The antibody Fv covers a largely helical surface of its target, where exposed hydrophobic side chains lie among acidic and basic ones. The target is an EscE/YscE/SsaE family type III secretion system needle protein co-chaperone from Endozoicomonas, possibly one domain of it. All structures and binding effects here are model predictions, and experiments could show otherwise.

Target: MKDQNTDNEKIHLSDLEDRLILDTQGELREEVLKELVEEAFRLKTARDKGLSPDEFETNDRMITALMAAAEVVDKTWNTHHKKH

Starting Fv: VH: QVQLQQSDAELVKPGASVKISCKASGYTFTSHEIHWAKQKPEQGLEWIGYINTYNGDTKYNEKFKGKATLTADKSSSTAYMQLNSLTSEDSAVYFCKRDSGIHWGQGTTLTVSS VL: DIQMTQSPASLSVSVGETVTITCRASENIISNLAWYQQKQGKSPQLLVYAGSSLLDGVPSRFSGSGSGTQYSLKINSLQSEDFGSYYCQHDYQNTYTFGGGTRLEIK

Here is the predicted structure of the unmutated complex.
């Protein structure tokens, strides 16, 4: 029966890094990068409501974190799928 | 709604300085960076730099360091760009814009003529 | 500094045709790319942000695509109001370089 092969082959895909390893064509990478950059754009435009100094600093930190996350996602994908 | 109103066209002599203004309305001035760009006749756009209007921090395209100085006045909701030591190469339309790129000023034409 | 190479520099086309404009960045900009339209004597107008996201109110005949270092703006079924100049710009790592532009002219 094939069921024991399924039981012996545990594939844990809950971690984004694991999913990026399986993402040979880069479709997941592109989707995740697009979402991160879109959210950064949304945060920039949300400033139109007027922000207190503390709110502005938080907003700016979030944008910085989103861009850092995008770099990590792209670097992780490249490490597993590109030479060099 | 959101509006960036730039100062009028300037005609200046080589060696002079000019200060172009960008008055903001319709939003909280200190919540957005103001960027500046240059466009020579029949040429493309060049990014000059930006100013953080809350704390005054600036960043410049290396090409424009020493040429352009960016400042902002919170009380008047106005950003300024000063251009020094003008030459004919500085003749262009200059734009201000907000950081998201949705809102641009109308442009200020600078003509440097001997 | 990240250089942006935009092509073609100019294009002469007819209403109803499909046009593709490309931008190549000298290094990965991680989809931090915008496309602007500029009509004669006017300020640039944002069309696309994040490489492929269309700003609200921009006609669906415009589309952006690409990733990494290579990006494209496509205009399907060109309309008379689409003639003008187009620019890409990256906004990666707090620098903001424009492409050289593409002049789109009526044939």
């Amino acid at each position: 029966m094939k069921d024991q092969n399924t039981d012996n082959e545990k594939i844990h895909l809950s971690d984004l890094e694991d999913r990026l390893i399986l993402d040979t064509q880069g479709e997941l990478r592109e989707e995740v990068l697009k979402e991160l950059v879109e959210e950064a754009f949304r945060l920039k435009t949300a400033r139109d409501k007027g922000l207190s100094p503390d709110e502005f600093e938080t907003n700016d930190r979030m944008i910085t974190a989103l861009m850092a996350a995008a770099e990590v996602v792209d670097k992780t994908w490249n490490t597993h799928h590109k030479k060099h | 709604q959101v509006q960036l109103q730039q100062s009028d066209a300037e005609l200046v002599k080589p060696g002079a300085s000019v200060k172009i203004s960008c008055k903001a309305s319709g939003y909280t001035f200190t919540s957005h960076e103001i960027h500046w760009a240059k466009q020579k006749p029949e040429q493309g756009l060049e990014w000059i730099g930006y100013i953080n209007t809350y704390n005054g921090d600036t960043k410049y395209n290396e090409k424009f360091k020493g040429k352009a100085t960016l400042t902002a006045d919170k009380s008047s909701s106005t950003a300024y760009m000063q251009l020094n030591s003008l030459t004919s190469e500085d003749s262009a339309v200059y734009f201000c814009k907000r950081d998201s790129g949705i809102h641009w000023g109308q442009g200020t034409t600078l003509t440097v003529s001997s | 500094d990240i250089q942006m190479t935009q092509s073609p520099a100019s294009l002469s086309v007819s209403v109803g045709e499909t046009v593709t404009i490309t931008c190549r960045a000298s290094e990965n900009i991680i989809s931090n790319l915008a496309w602007y339209q500029q009509k004669q004597g006017k300020s640039p107008q944002l069309l696309v942000y994040a490489g492929s996201s269309l700003l609200d109110g921009v006609p669906s005949r415009f589309s952006g695509s690409g990733s990494g270092t290579q990006y494209s703006l496509k205009i399907n079924s060109l309309q008379s109001e689409d003639f003008g100049s187009y620019y890409c710009q990256h906004d990666y790592q707090n620098t903001y370089t424009f492409g050289g532009g593409t002049r789109l002219e009526i044939k």

Numbering is sequential along each chain. Binder residues carry VH or VL; all others are the target's. VL spans a stretch including L33, V37, E38, F41, E71 and D74, while VH meets F41 and the region around R47 and D48. The starting Fv is the first running best.

VH I102V with VL I30L and N32L is predicted to bind worse. Originally, VH I102 rests on F41, VL I30 on L33, A70, E71 and D74, and VL N32 on V37. The variant has no reliable pose, so these modest changes cannot be judged separately.

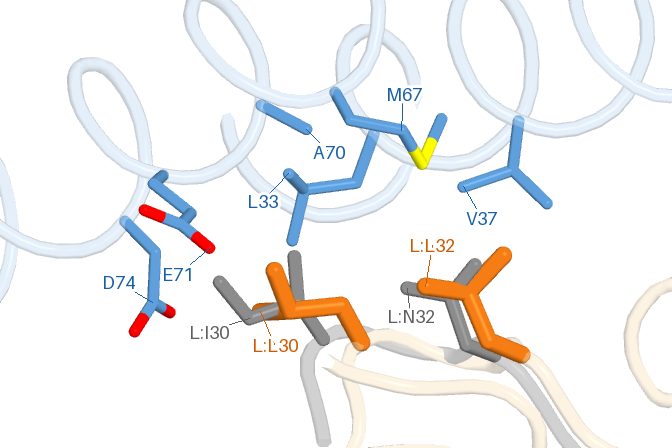
VL I30L and N32L near target L33, V37, A70, E71 and D74, with old side chains gray, new ones orange and target residues blue. Only one of the repeated predictions is pictured each time, with dashes for its possible hydrogen bonds; some don't hold up in repeat predictions, and the text doesn't count them.

VH S31I with VL S53R is predicted to destabilize the complex. VH S31 in CDR-H1 touches R47 and hydrogen-bonds to the L51 backbone, while VL S53 in CDR-L2 bonds to K34 and E38. The new placement is uncertain, but replacing small hydroxyl-bearing residues with bulkier ones could disrupt either site.

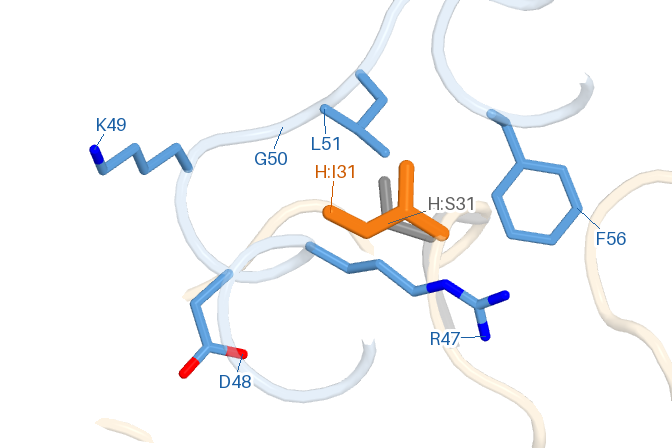
VH S31I, laid onto the earlier pose, near target R47, G50, L51 and F56.

VH H32F with Y54S is predicted to be neutral. VH F32 gives up histidine's hydrogen bond to D48 but packs against R47 and D48. VH S54, in CDR-H2, loses tyrosine's contact with P53. Elsewhere, VH S31 gains contact with F56 and a backbone bond to R47, and VH I102 reaches T45. Gains and losses may cancel, and the running best stays.

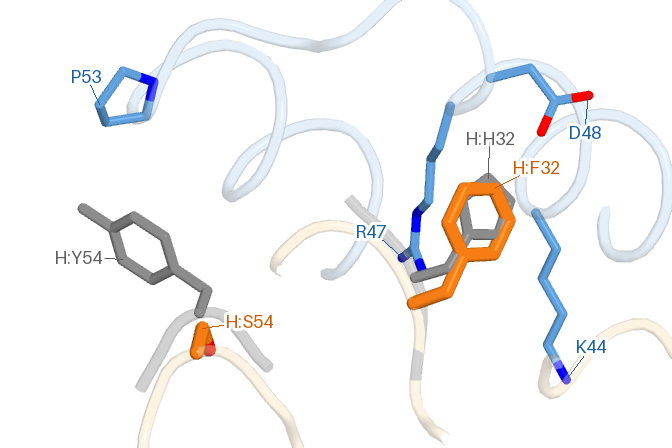
VH H32F and Y54S with target K44, R47, D48 and P53.

VL A50N alone is predicted to be strongly deleterious. The alanine, in CDR-L2, sits against V37. No dependable pose emerges for asparagine, but a larger, polar amide plausibly fits poorly where a methyl group meets a hydrophobic side chain.

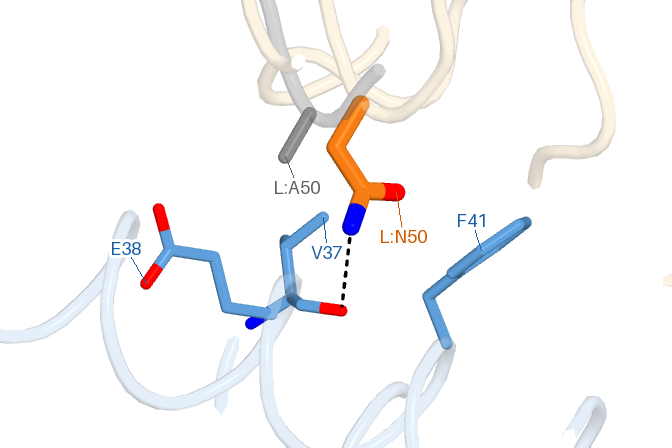
VL A50N beside target V37, E38 and F41.

With VH S31F and VL Y92H, predicted affinity is much lower. The edits remove the serine beside R47 and L51, and the CDR-L3 tyrosine that packs and hydrogen-bonds with E71. Crowding at one site or lost reach at the other could be responsible; the pose is too uncertain to tell.

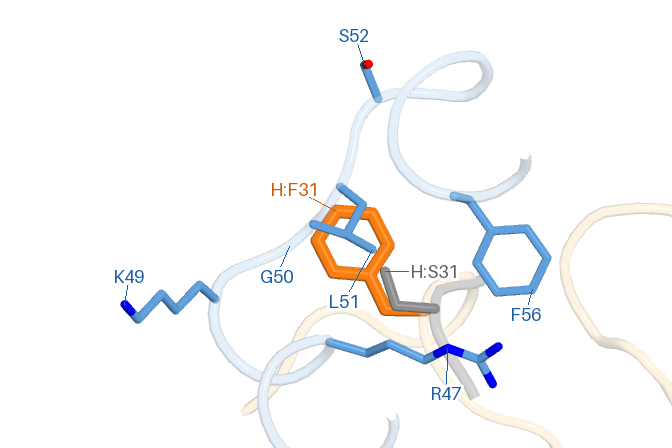
VH S31F, laid onto the earlier pose, near target R47, G50, L51 and F56.

VH S31D alone is predicted to bind more weakly, and its pose is unresolved. An acid near R47 might look attractive, but aspartate cannot donate a hydrogen bond as the serine hydroxyl can, and its charge may be poorly accommodated by the backbone around L51.

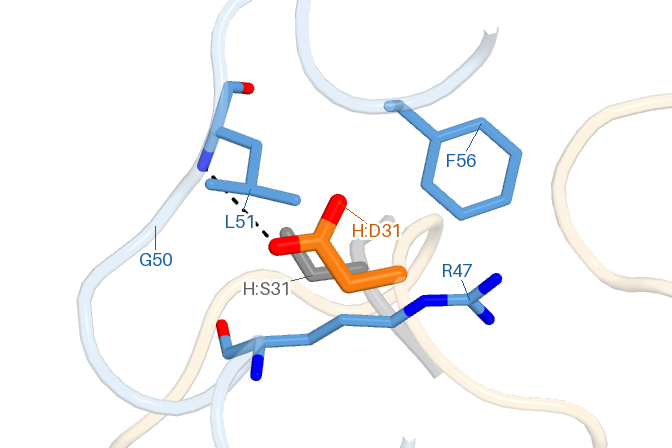
VH S31D near target R47, G50, L51 and F56.

VL Y49N is predicted to be deleterious. This framework tyrosine lies against E38 and F41. The variant cannot be placed reliably, though a short amide would be expected to cover much less of that surface than an aromatic ring.

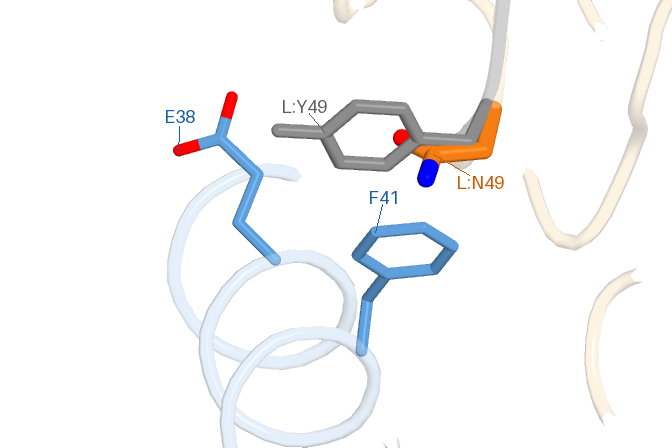
VL Y49N, laid onto the earlier pose, beside target E38 and F41.

VH R98K with VL S52K and S53Q is predicted to destabilize the complex greatly. VH R98 in CDR-H3 forms a salt bridge with D48, both VL serines bond to K34, and VL S53 also bonds to E38. Lysine could repel K34 or alter the D48 pairing, but with no trustworthy pose the cause remains open.

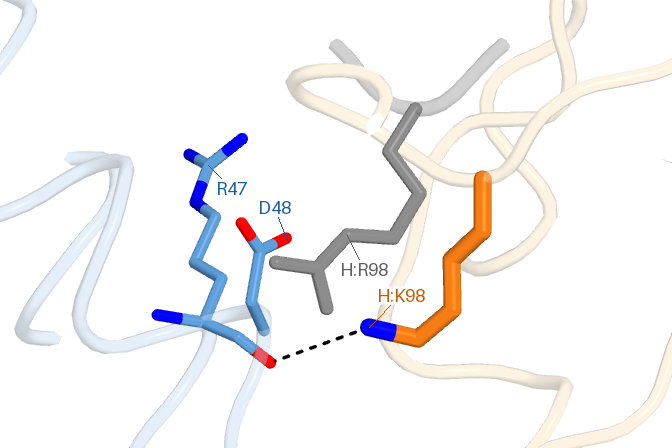
VH R98K with target R47 and D48.

For VH H32R with VL D91N, predicted affinity is lower. VH H32 touches R47 and bonds to D48, whereas VL D91 only grazes K44. The new contacts are uncertain. Both edits add net positive charge near K44 and R47, which may be unfavorable.

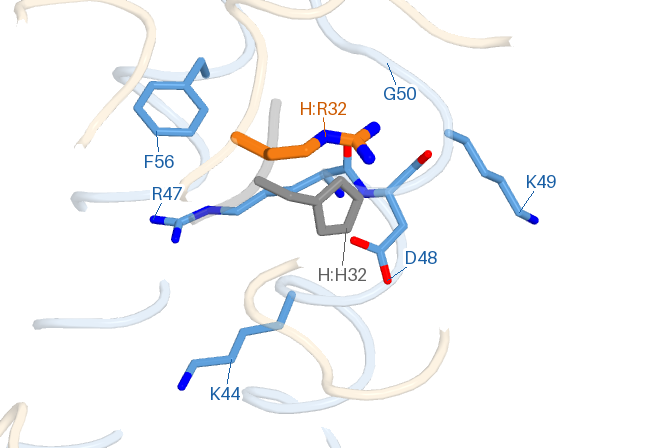
VH H32R near target K44, R47, D48 and F56.

VH Y54F is predicted to leave binding essentially unchanged, so the starting Fv remains the running best. Phenylalanine rests on P53 as tyrosine does, suggesting that the hydroxyl contributes little.

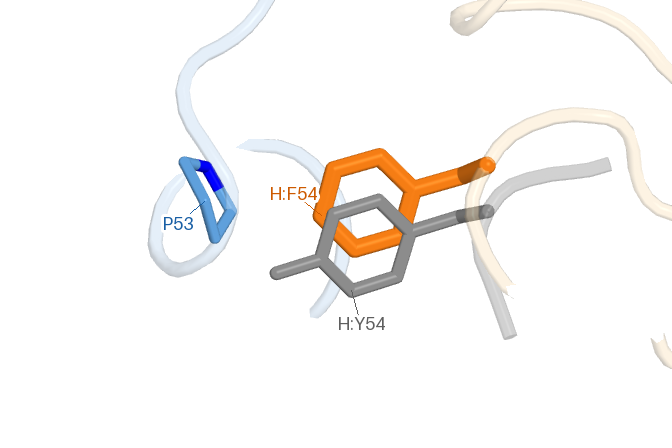
VH Y54F beside target P53.

VH H32F and S100D with VL I30L are predicted to bind better, and all three are carried forward. VH F32 trades the D48 hydrogen bond for packing along K44, R47 and D48. VH D100 contacts K44 and T45 instead of F41, although it lies near the like-charged D48. VL L30 keeps L33, E71 and D74, with no steady hold on A70. Meanwhile VH D99 switches its salt bridge from R47 to K44, and VH S31 loses its bond to L51. Reorganization around K44 may explain the gain, but no edit is isolated.

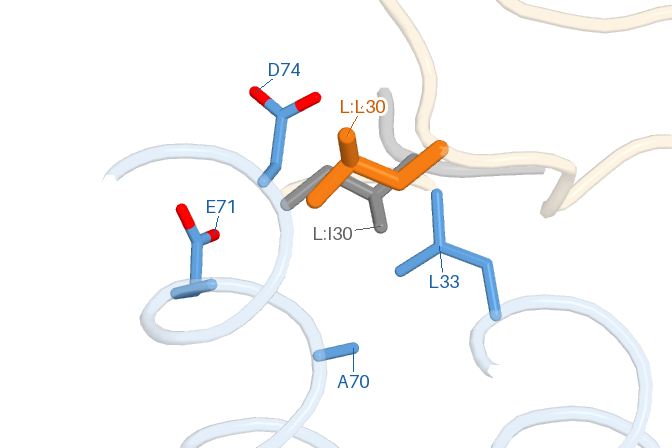
VL I30L with target L33, A70, E71 and D74.

VH F32T with D99E is predicted to bind more weakly than the new running best. VH T32 touches only R47, losing the ring's contacts with K44 and D48, while VH E99 retains the K44 salt bridge. New bridges join VH E33 to R47 and VL D91 to K44, though VH E33 also approaches the acidic D60. Lost aromatic packing is a plausible cause, but the longer acid may contribute.

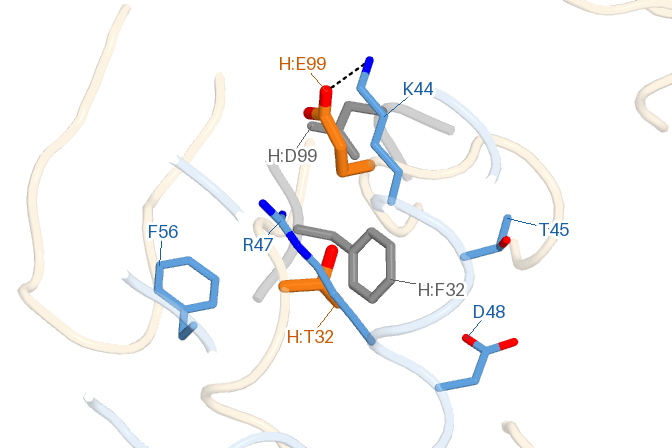
VH F32T and D99E with target K44, T45, R47, D48 and F56.

VH S31G is predicted to bind worse. Glycine preserves the backbone hydrogen bond to R47 but loses serine's packing against it. That small contact may matter, as may the extra flexibility glycine gives the loop.

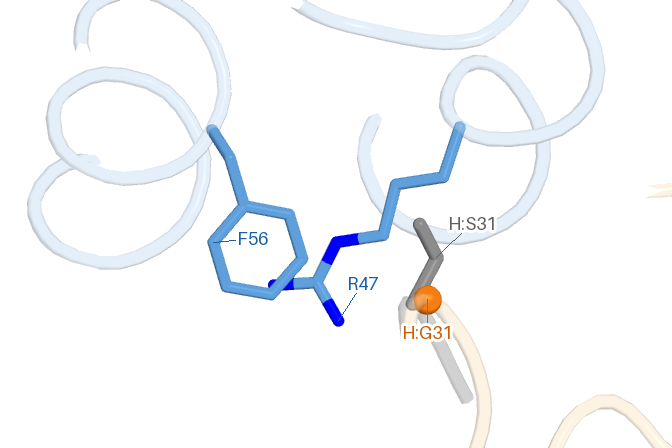
VH S31G near target R47 and F56.

VH Y54R is predicted to stabilize the complex greatly and joins the running best. By now the tyrosine has no persistent target contact, whereas arginine packs against F56. Its long, flexible side chain probably supplies the reach, and a cation–π interaction with the ring is possible.

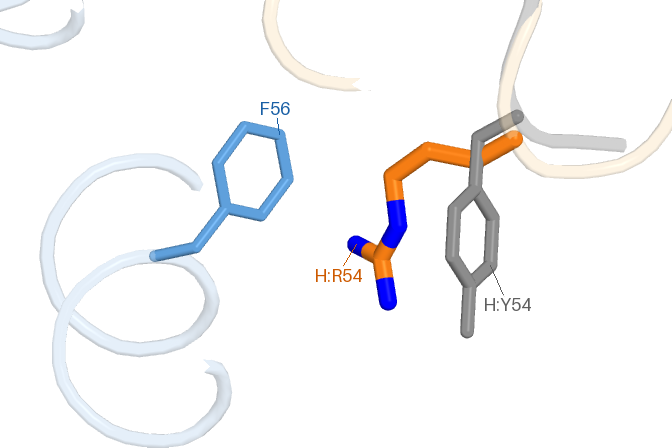
VH Y54R beside target F56.

With VL N28K and D91S, predicted affinity is higher, and both edits are kept. In CDR-L1, VL K28 replaces asparagine's hydrogen bond to D74 with a salt bridge. Neither residue at VL 91 contacts the target steadily. VH D100 slips off K44, and a marginal contact between VL L30 and A70 lapses. The new charge pair is the likeliest explanation, though the edits are not tested separately.

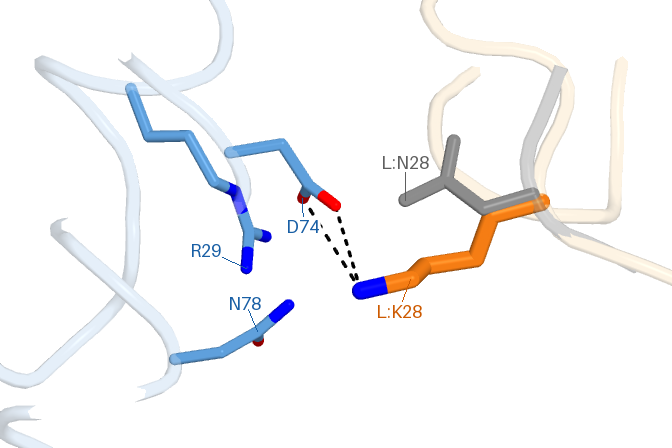
VL N28K with target R29, D74 and N78.

VH S31L with VL L30M and Y92H is predicted to bind far more weakly. VH L31 keeps its R47 contacts and adds G50 and F56. However, VL M30 loses L33, and VL H92 scarcely reaches E71, where tyrosine packs and hydrogen-bonds. The VL losses may outweigh the added contact, or leucine may itself be unfavorable.

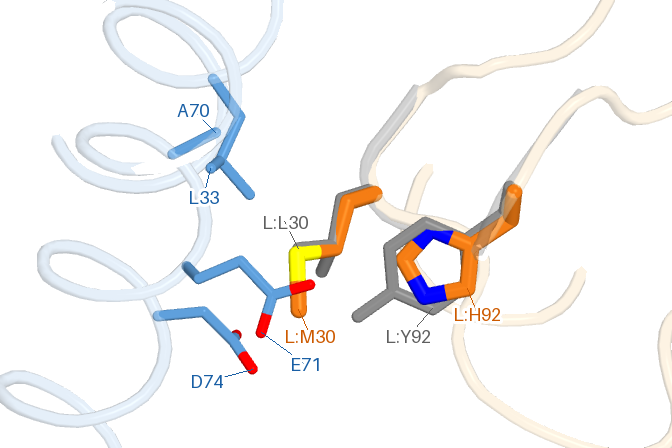
VL L30M and Y92H with target L33, A70, E71 and D74.

VL Y49F is predicted to be neutral and is not carried forward. The ring still lies against E38 and F41, while VH D100 picks up T45 and VL S53 bonds to K34. Alongside VL Y49N, this suggests that the ring matters more than its hydroxyl.

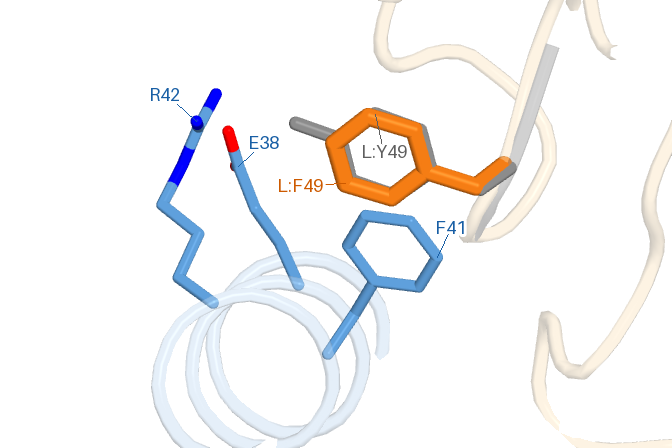
VL Y49F near target E38, F41 and R42.

The best design overall carries VH H32F, Y54R and S100D with VL N28K, I30L and D91S. It is predicted to bind much more tightly than the starting Fv, and its interface is modelled with confidence.

Final Fv: VH: QVQLQQSDAELVKPGASVKISCKASGYTFTSFEIHWAKQKPEQGLEWIGYINTRNGDTKYNEKFKGKATLTADKSSSTAYMQLNSLTSEDSAVYFCKRDDGIHWGQGTTLTVSS VL: DIQMTQSPASLSVSVGETVTITCRASEKILSNLAWYQQKQGKSPQLLVYAGSSLLDGVPSRFSGSGSGTQYSLKINSLQSEDFGSYYCQHSYQNTYTFGGGTRLEIK

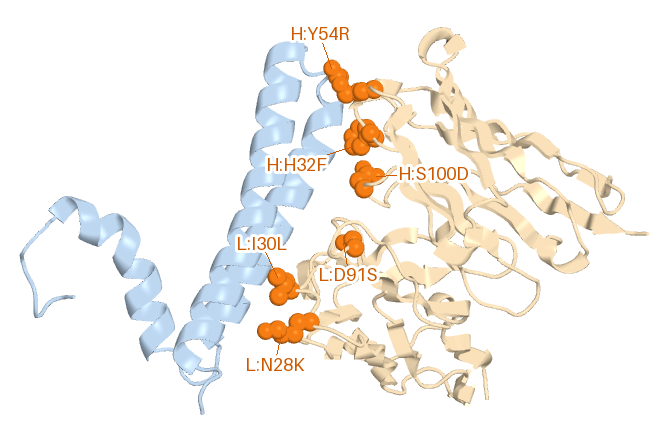
The final complex, with the target pale blue, the binder pale orange and side chains that differ from the start as orange spheres.

The predictions favor close packing over the target's hydrophobic patch: a small nonpolar residue at VL 50 against V37, and an aromatic ring at VL 49 against E38 and F41. VH I102, VL L46 and VL L55 also cover F41, and a branched aliphatic residue at VL 30 meets L33. On the VH side, the clearest single gain is arginine at VH 54 reaching F56, while serine is preferred at VH 31 beside R47.

Around this packing, the best model pairs VH R98 with D48, VH D99 with K44 and VL K28 with D74. It also places phenylalanine at VH 32 along K44, R47 and D48, and keeps the hydrogen bonds from VL S53 to E38 and VL Y92 to E71. Support for these choices comes from combined edits, so it is less direct.

The predictions argue against asparagine at VL 49 or 50, and against aspartate or glycine at VH 31. Bulky residues at VH 31, longer ones at VL 52 or 53, and histidine at VL 92 appear only in multi-edit variants predicted to bind worse, and warrant caution.